Mutating a nanobody against a Planctomycetota BON domain protein

Target, a BON domain-containing protein from Planctomycetota (possibly one domain of it): MHTTDIDIELQLRAMFLVMRLPSLEKITVKVEDSLVELGGSVLTYFEKNVCEDCCRRIEGVLSIHNNIHIEKVHGPQ

Starting nanobody: EVQLVESGGGLVQAGGSLRLFCAASGFAVSNYYMAWLRQAPGKRREWVALILPAGEIAYADSVKDRFTISRDNAKNTVSLQMNSLKPEDTAIYFCARHPNGRIDLWGQGTQVTVSS

Predicted starting complex, target first:
Amino acid sequence: MHTTDIDIELQLRAMFLVMRLPSLEKITVKVEDSLVELGGSVLTYFEKNVCEDCCRRIEGVLSIHNNIHIEKVHGPQ
Amino acid sequence: EVQLVESGGGLVQAGGSLRLFCAASGFAVSNYYMAWLRQAPGKRREWVALILPAGEIAYADSVKDRFTISRDNAKNTVSLQMNSLKPEDTAIYFCARHPNGRIDLWGQGTQVTVSS
Repeated sequence: MHTTDIDIELQLRAMFLVMRLPSLEKITVKVEDSLVELGGSVLTYFEKNVCEDCCRRIEGVLSIHNNIHIEKVHGPQ
Repeated sequence: EVQLVESGGGLVQAGGSLRLFCAASGFAVSNYYMAWLRQAPGKRREWVALILPAGEIAYADSVKDRFTISRDNAKNTVSLQMNSLKPEDTAIYFCARHPNGRIDLWGQGTQVTVSS
């Protein structure tokens, strides 16, 4: 039985919220036919991996496309 | 027995404000993940705001700093204050209960129309 796409998104947003990582608030999430596409930018590979791991914990997710970019902090000019 | 009823929708000019209410019966809103969702014509439903039992709150980027979700445990209601409304905020707004991995209760929705 497939979880509806909005159920997946809400669960993912709740998981992001409890992580209390500000970068995750800006992550875009697109769920279509139980396929999750993540986008946006985070500061670290740890944060990128956390987003993907959250998806893996959700029942009904069939595949994950993690397009999150690591935003490099630009040094002083 | 368990029910969510949305109200407060209507027609408002761009830049205006509107407050939506979600009245719950048959359960306590403080015990559940509660969400506001919306669906614009021809588009998929999307989440707008989420409040967790412990009081943590999240918003979609498109509404951040303009919308405020709140919960009144004494009245058993969830509210959505919408400020600085834009035409793209036009949608049917739904209150939803999300106890654990799925939405198991929806309201009927309330129409919000923002004119330019």

The site centred on a helical stretch of the target, where I6, L10, A14 and L17 formed a nonpolar stripe bordered by D7, E9, Q11, R13 and R20. The nanobody met it with all three CDRs and several framework residues, including L37 and W47. Residues are numbered sequentially along each chain, not by an antibody scheme. All structures and binding outcomes here were computed, and none came from an assay. Each design was compared with the parent, meaning the best design up to that point.

Design 1. With L50M, predicted binding stayed put. In CDR2, L50 had packed against target R13 and A14. Methionine kept both and also reached target L10, while binder A35 lost its contact with that leucine. One flexible nonpolar side chain apparently served as well as the other, and the parent was retained.

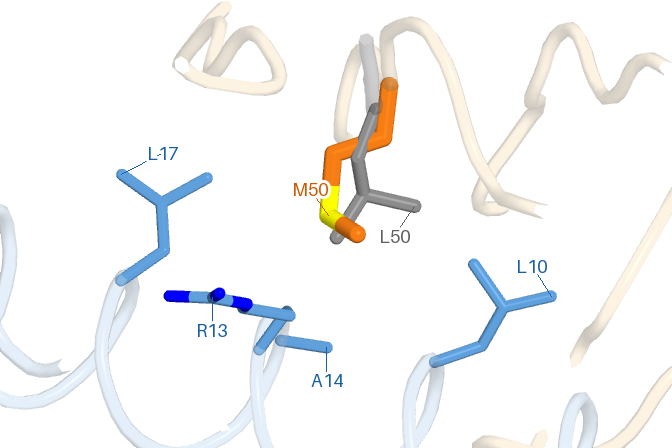
L50M near target L10, R13, A14 and L17, with the old side chain in gray, the new one in orange and target residues in blue. The close-ups each come from a single predicted structure, whose polar contacts are dashed; the text goes by what most predictions agree on, which may be fewer bonds.

Design 2. For the I103L variant, expected binding was on par with the parent's. This CDR3 residue hydrogen-bonded to target D7 through its backbone and packed against target L10. Leucine preserved both, as suits an isomer, and added packing on D7. Elsewhere, binder W47 reached target I6 and the backbone of binder G101 bonded to target Q11. These additions brought no clear benefit, so I103 stayed.

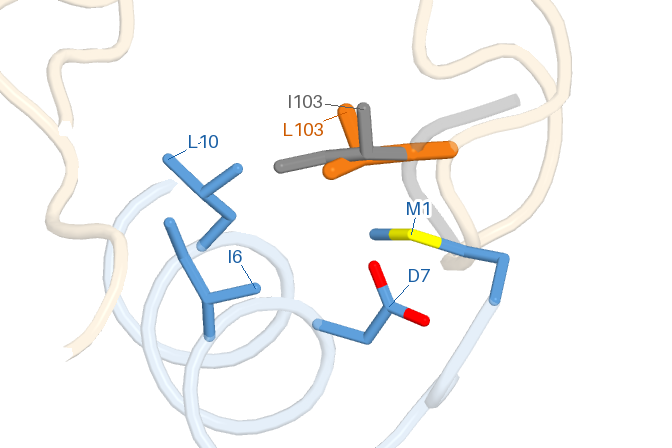
I103L with target M1, I6, D7 and L10.

Design 3. Our model estimated that E56G did not change binding. E56, in CDR2, had lain against target L17 and formed a salt bridge with target R20. Glycine gave up the bridge and only grazed L17, while binder W47 gained contact with target I6. The bridge may have been worth little, as is common for charge pairs exposed to water. The mutation was not kept.

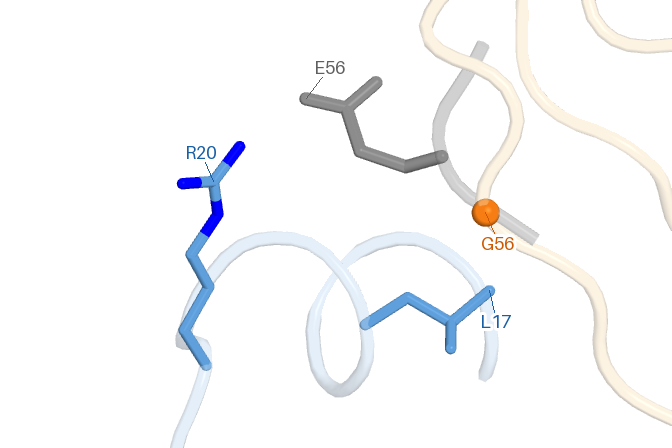
E56G beside target L17 and R20.

Design 4. Y33M yielded a binder predicted to grip the target more firmly than the parent did. The CDR1 tyrosine had packed only on target A14, whereas methionine covered both A14 and L10. Binder G101 also gained a backbone hydrogen bond to target Q11, and binder L50 shifted from target R13 and A14 to L10. A slim, flexible chain probably followed the nonpolar stripe better than a rigid ring. This design became the parent.

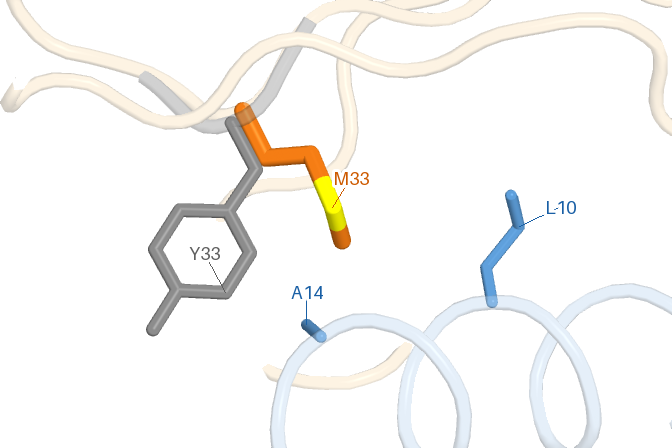
Y33M against target L10 and A14.

Design 5. With L50P/L52Y/G101D, predicted binding fell sharply. In the parent, L50 touched target L10, L52 in CDR2 touched target A14 and L17, and G101 in CDR3 bonded to target Q11. The variant could not be placed reliably, so its contacts were unknown. Proline might have distorted the backbone, tyrosine might have crowded the helix, or aspartate might have brought an unwelcome charge, but these effects could not be separated. The parent stood.

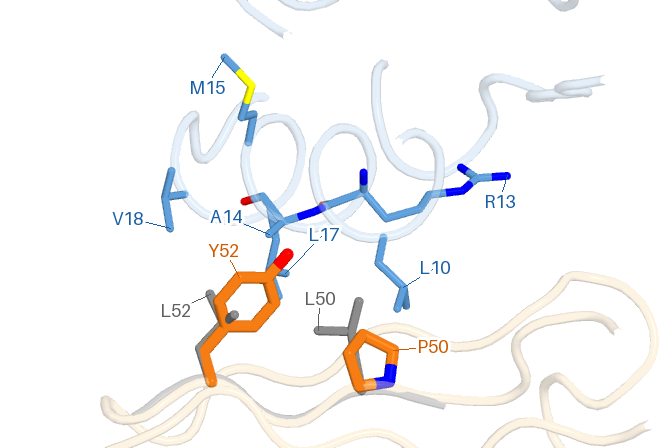
L52Y and L50P laid onto the earlier design's pose, with target L10, R13, A14, M15, L17 and V18.

Design 6. For the A35I variant, we expected binding comparable to the parent's. Alanine at this CDR1 position already touched target L10, and isoleucine touched the same residue and no other. There seemed to be room for a larger nonpolar group, though filling it gave no evident advantage. A35 was retained.

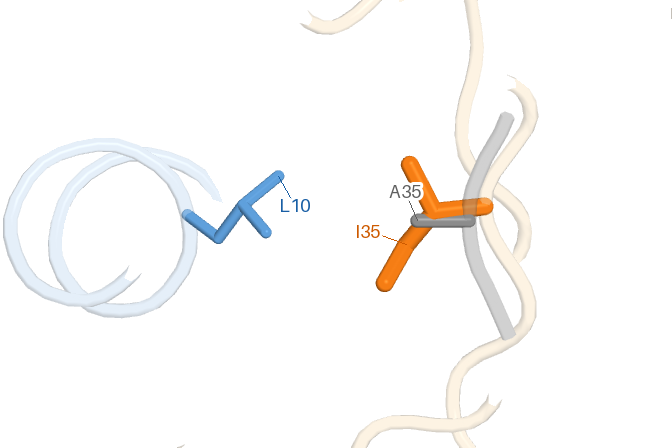
A35I next to target L10.

Design 7. Our model estimated that L52Y/I57T/G101E greatly diminished binding. L52 had packed on target A14 and L17, I57 in CDR2 had only brushed L17, and G101 had bonded to target Q11. No dependable pose emerged to show what replaced those contacts. Like design 5, this one combined tyrosine at 52 with an acid at 101, casting suspicion on both without isolating either. It was discarded.

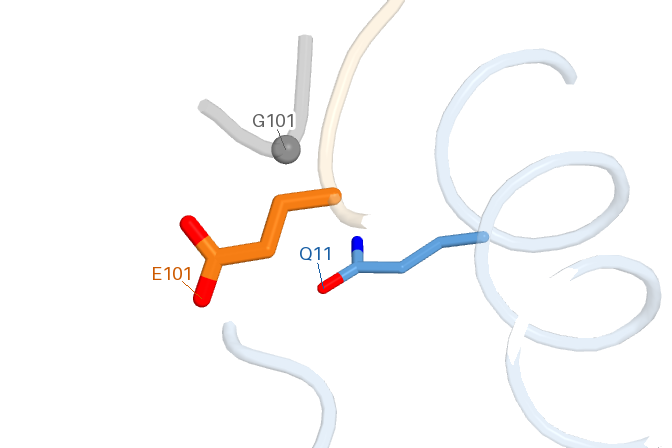
G101E near target Q11.

Design 8. I57S gave a binder predicted to hold the target about as firmly as the parent did. Isoleucine and serine each made only marginal contact with target L17. That a small polar residue could replace a nonpolar one suggested that this position contributed little to the interface. The parent was unchanged.

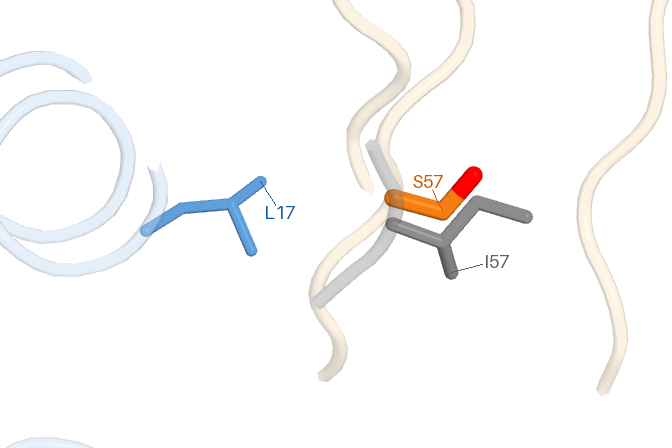
I57S beside target L17.

Design 9. With A35I/L50F/G101S, predicted binding went up. L50 had touched only target L10, but phenylalanine spread across L10, R13, A14 and L17. I35 still packed on target L10, and S101 kept the backbone hydrogen bond to target Q11. A broad ring lying along the helix was a plausible source of the gain, and A35I alone had been neutral. However, neither L50F nor G101S was tested singly, so the credit belonged to the combination. All three were carried into the new parent.

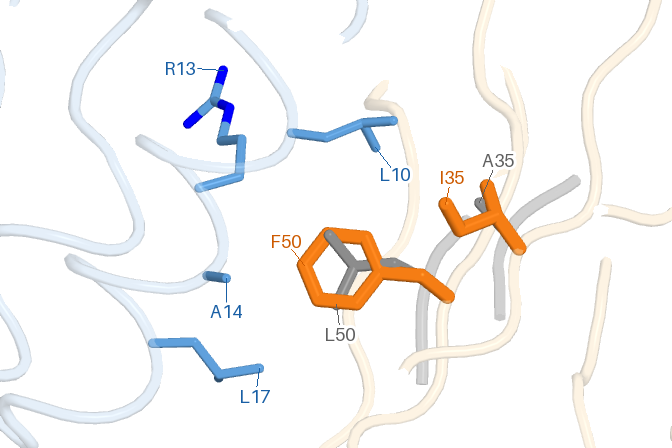
L50F and A35I facing target L10, R13, A14 and L17.

Design 10. For the E56L variant, expected binding matched the parent's. Leucine kept the packing on target L17, lost the salt bridge to target R20 and reached target V18. Extra nonpolar contact may have offset the lost charge pair, although the glycine result suggested that little depended on this side chain. E56 remained.

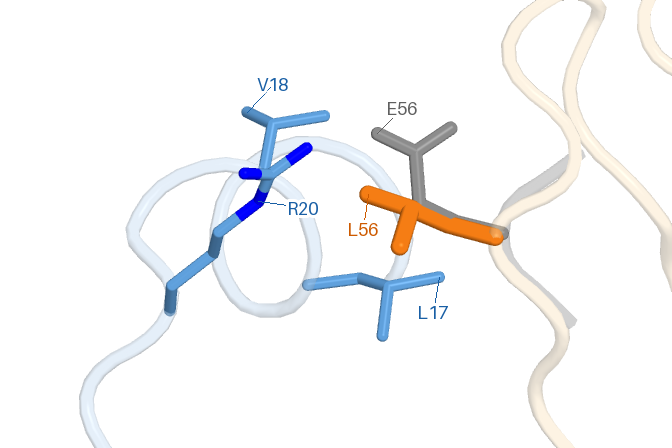
E56L with target L17, V18 and R20.

Design 11. Our model estimated that M33I diminished binding. Methionine had packed against target L10 and A14, while isoleucine lost L10 and scarcely reached A14. Both are nonpolar, so shape was the likely difference: isoleucine is shorter and branches close to the backbone. Together with the original tyrosine, this suggested that position 33 needed both reach and flexibility. M33 was kept.

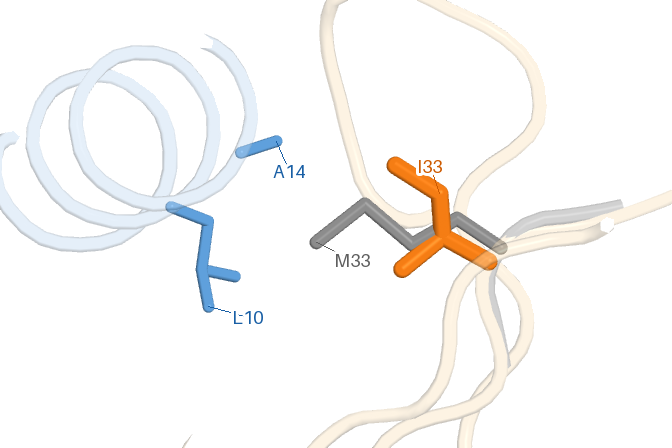
M33I near target L10 and A14.

Design 12. F50H/S101G/I103V produced a binder predicted to grip far less firmly than the parent. F50 had spanned target L10, R13, A14 and L17, S101 had bonded to target Q11, and I103 had engaged target D7 and L10. The modelled complex was too uncertain to assign new contacts. Glycine at 101 had been tolerated earlier, making the more polar ring at 50 or the shorter chain at 103 likelier causes, though neither was isolated. The parent was retained.

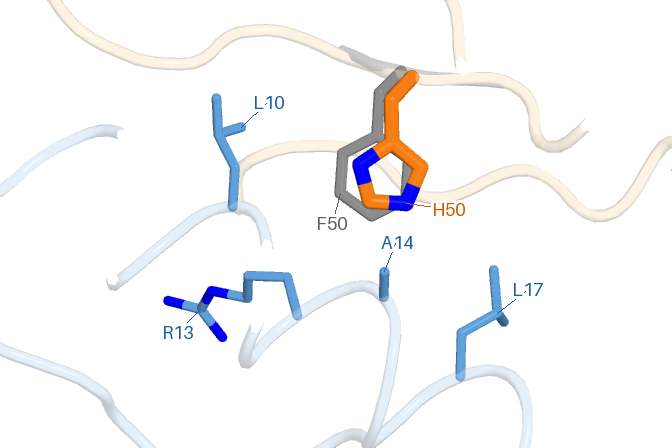
F50H with target L10, R13, A14 and L17.

Design 13. With F50E alone, predicted binding dropped steeply. The ring's packing on target L10, R13, A14 and L17 was removed, and no credible pose was found. Glutamate could in principle have paired with R13, but it would also have put a charge against a largely nonpolar surface. The cost of shedding water there probably dominated, consistent with leucine, methionine and phenylalanine all being accommodated. F50 stayed.

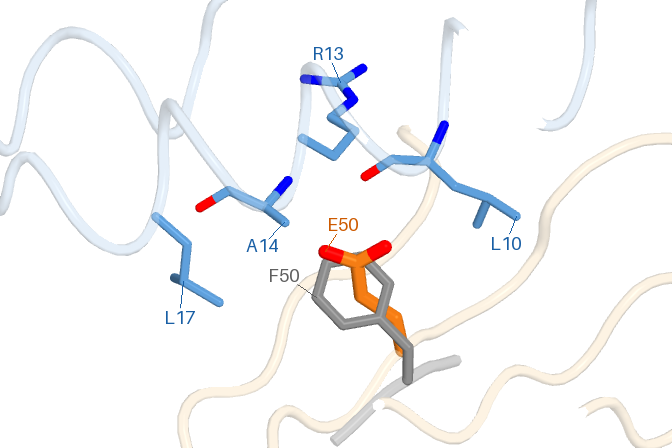
F50E with target L10, R13, A14 and L17.

Design 14. For I57S, now made on the F50-containing parent, we expected binding on a level with that parent's. Both side chains again just skimmed target L17. The mutations adopted since design 8 had apparently left this position peripheral, and I57 was retained.

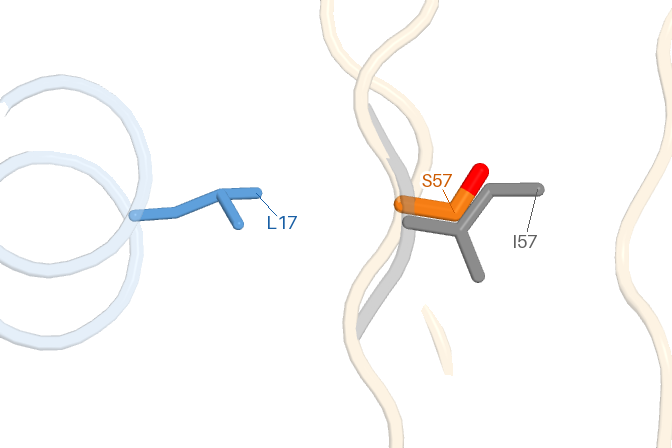
I57S near target L17.

Design 15. Our model estimated that L52F severely diminished binding. Leucine had fitted against target A14 and L17, whereas the phenylalanine variant had no trustworthy placement. Since the residue remained nonpolar, the ring was probably too large or too rigid for the space. This also offered a possible explanation for both L52Y designs, leaving the effect of an acid at 101 unresolved. L52 was kept.

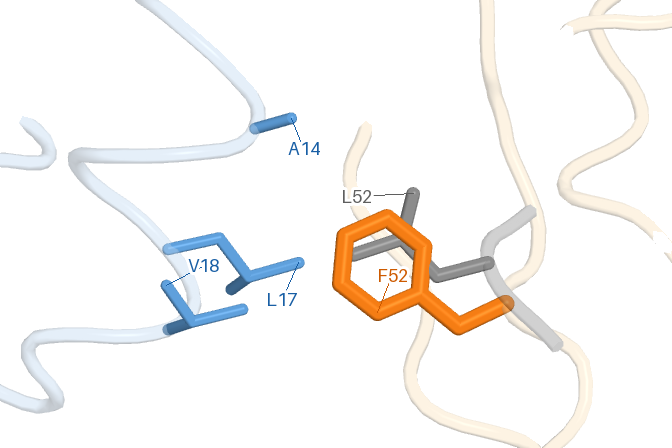
L52F beside target A14, L17 and V18.

Design 16. H98L yielded a binder predicted to hold the target more firmly than the parent did. Histidine and leucine at this CDR3 position both packed on target L10, and binder F50 lost its own contact with L10. The contacts alone therefore did not explain the gain. A nonpolar neighbour may simply have suited L10 better than a polar imidazole ring. This design became the parent.

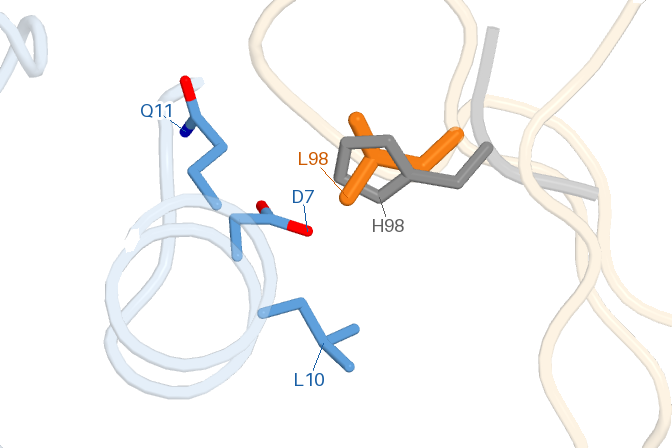
H98L with target D7, L10 and Q11.

Design 17. With E56L on the L98-containing parent, predicted binding stayed put. Glutamate's contact with target L17 and salt bridge to target R20 gave way to packing on L17, V18 and R20. The wider contact brought no clear gain, again suggesting a tolerant position, and the mutation was not adopted.

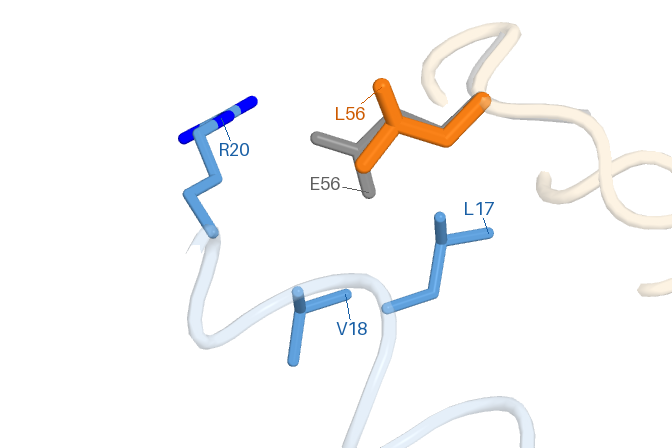
E56L against target L17, V18 and R20.

The best design overall was design 16, carrying Y33M/A35I/L50F/H98L/G101S. It was predicted to bind far better than the starting nanobody, and its interface was modelled with confidence.

Final sequence: EVQLVESGGGLVQAGGSLRLFCAASGFAVSNYMMIWLRQAPGKRREWVAFILPAGEIAYADSVKDRFTISRDNAKNTVSLQMNSLKPEDTAIYFCARLPNSRIDLWGQGTQVTVSS

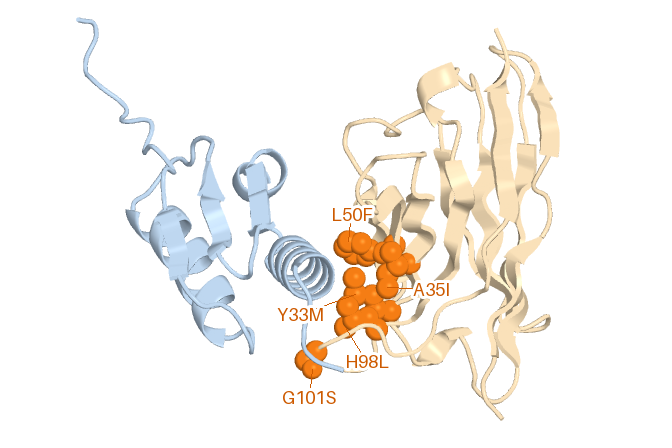
The final complex, with the target in pale blue, the binder in pale orange and side chains that differ from the start as orange spheres.

For this target, the predictions favored close nonpolar packing along the helix. Target L10 was the hub, surrounded by binder M33, I35, W47, L98 and I103, while binder F50 and L52 covered target A14 and L17. The preferred side chains were a long, flexible methionine at 33, leucine over histidine at 98, leucine at 52 and a nonpolar residue at 50, with phenylalanine in the best combination. Position 35 accepted alanine or isoleucine, and 103 accepted isoleucine or leucine.

Hydrogen bonds bordered this core, from binder W47 to target E9 and from the backbones of binder S101 and I103 to target Q11 and D7. Binder L37 and R102 added packing near the target's N-terminus, but they and W47 were never varied. Positions 56 and 57 were indifferent to the replacements tried. The predictions argued against an acid at 50, an aromatic ring at 52 and the shorter, branched isoleucine at 33. Proline or histidine at 50, acids at 101 and valine at 103 appeared only in combinations with much weaker predicted binding, so they remained suspect without being individually implicated.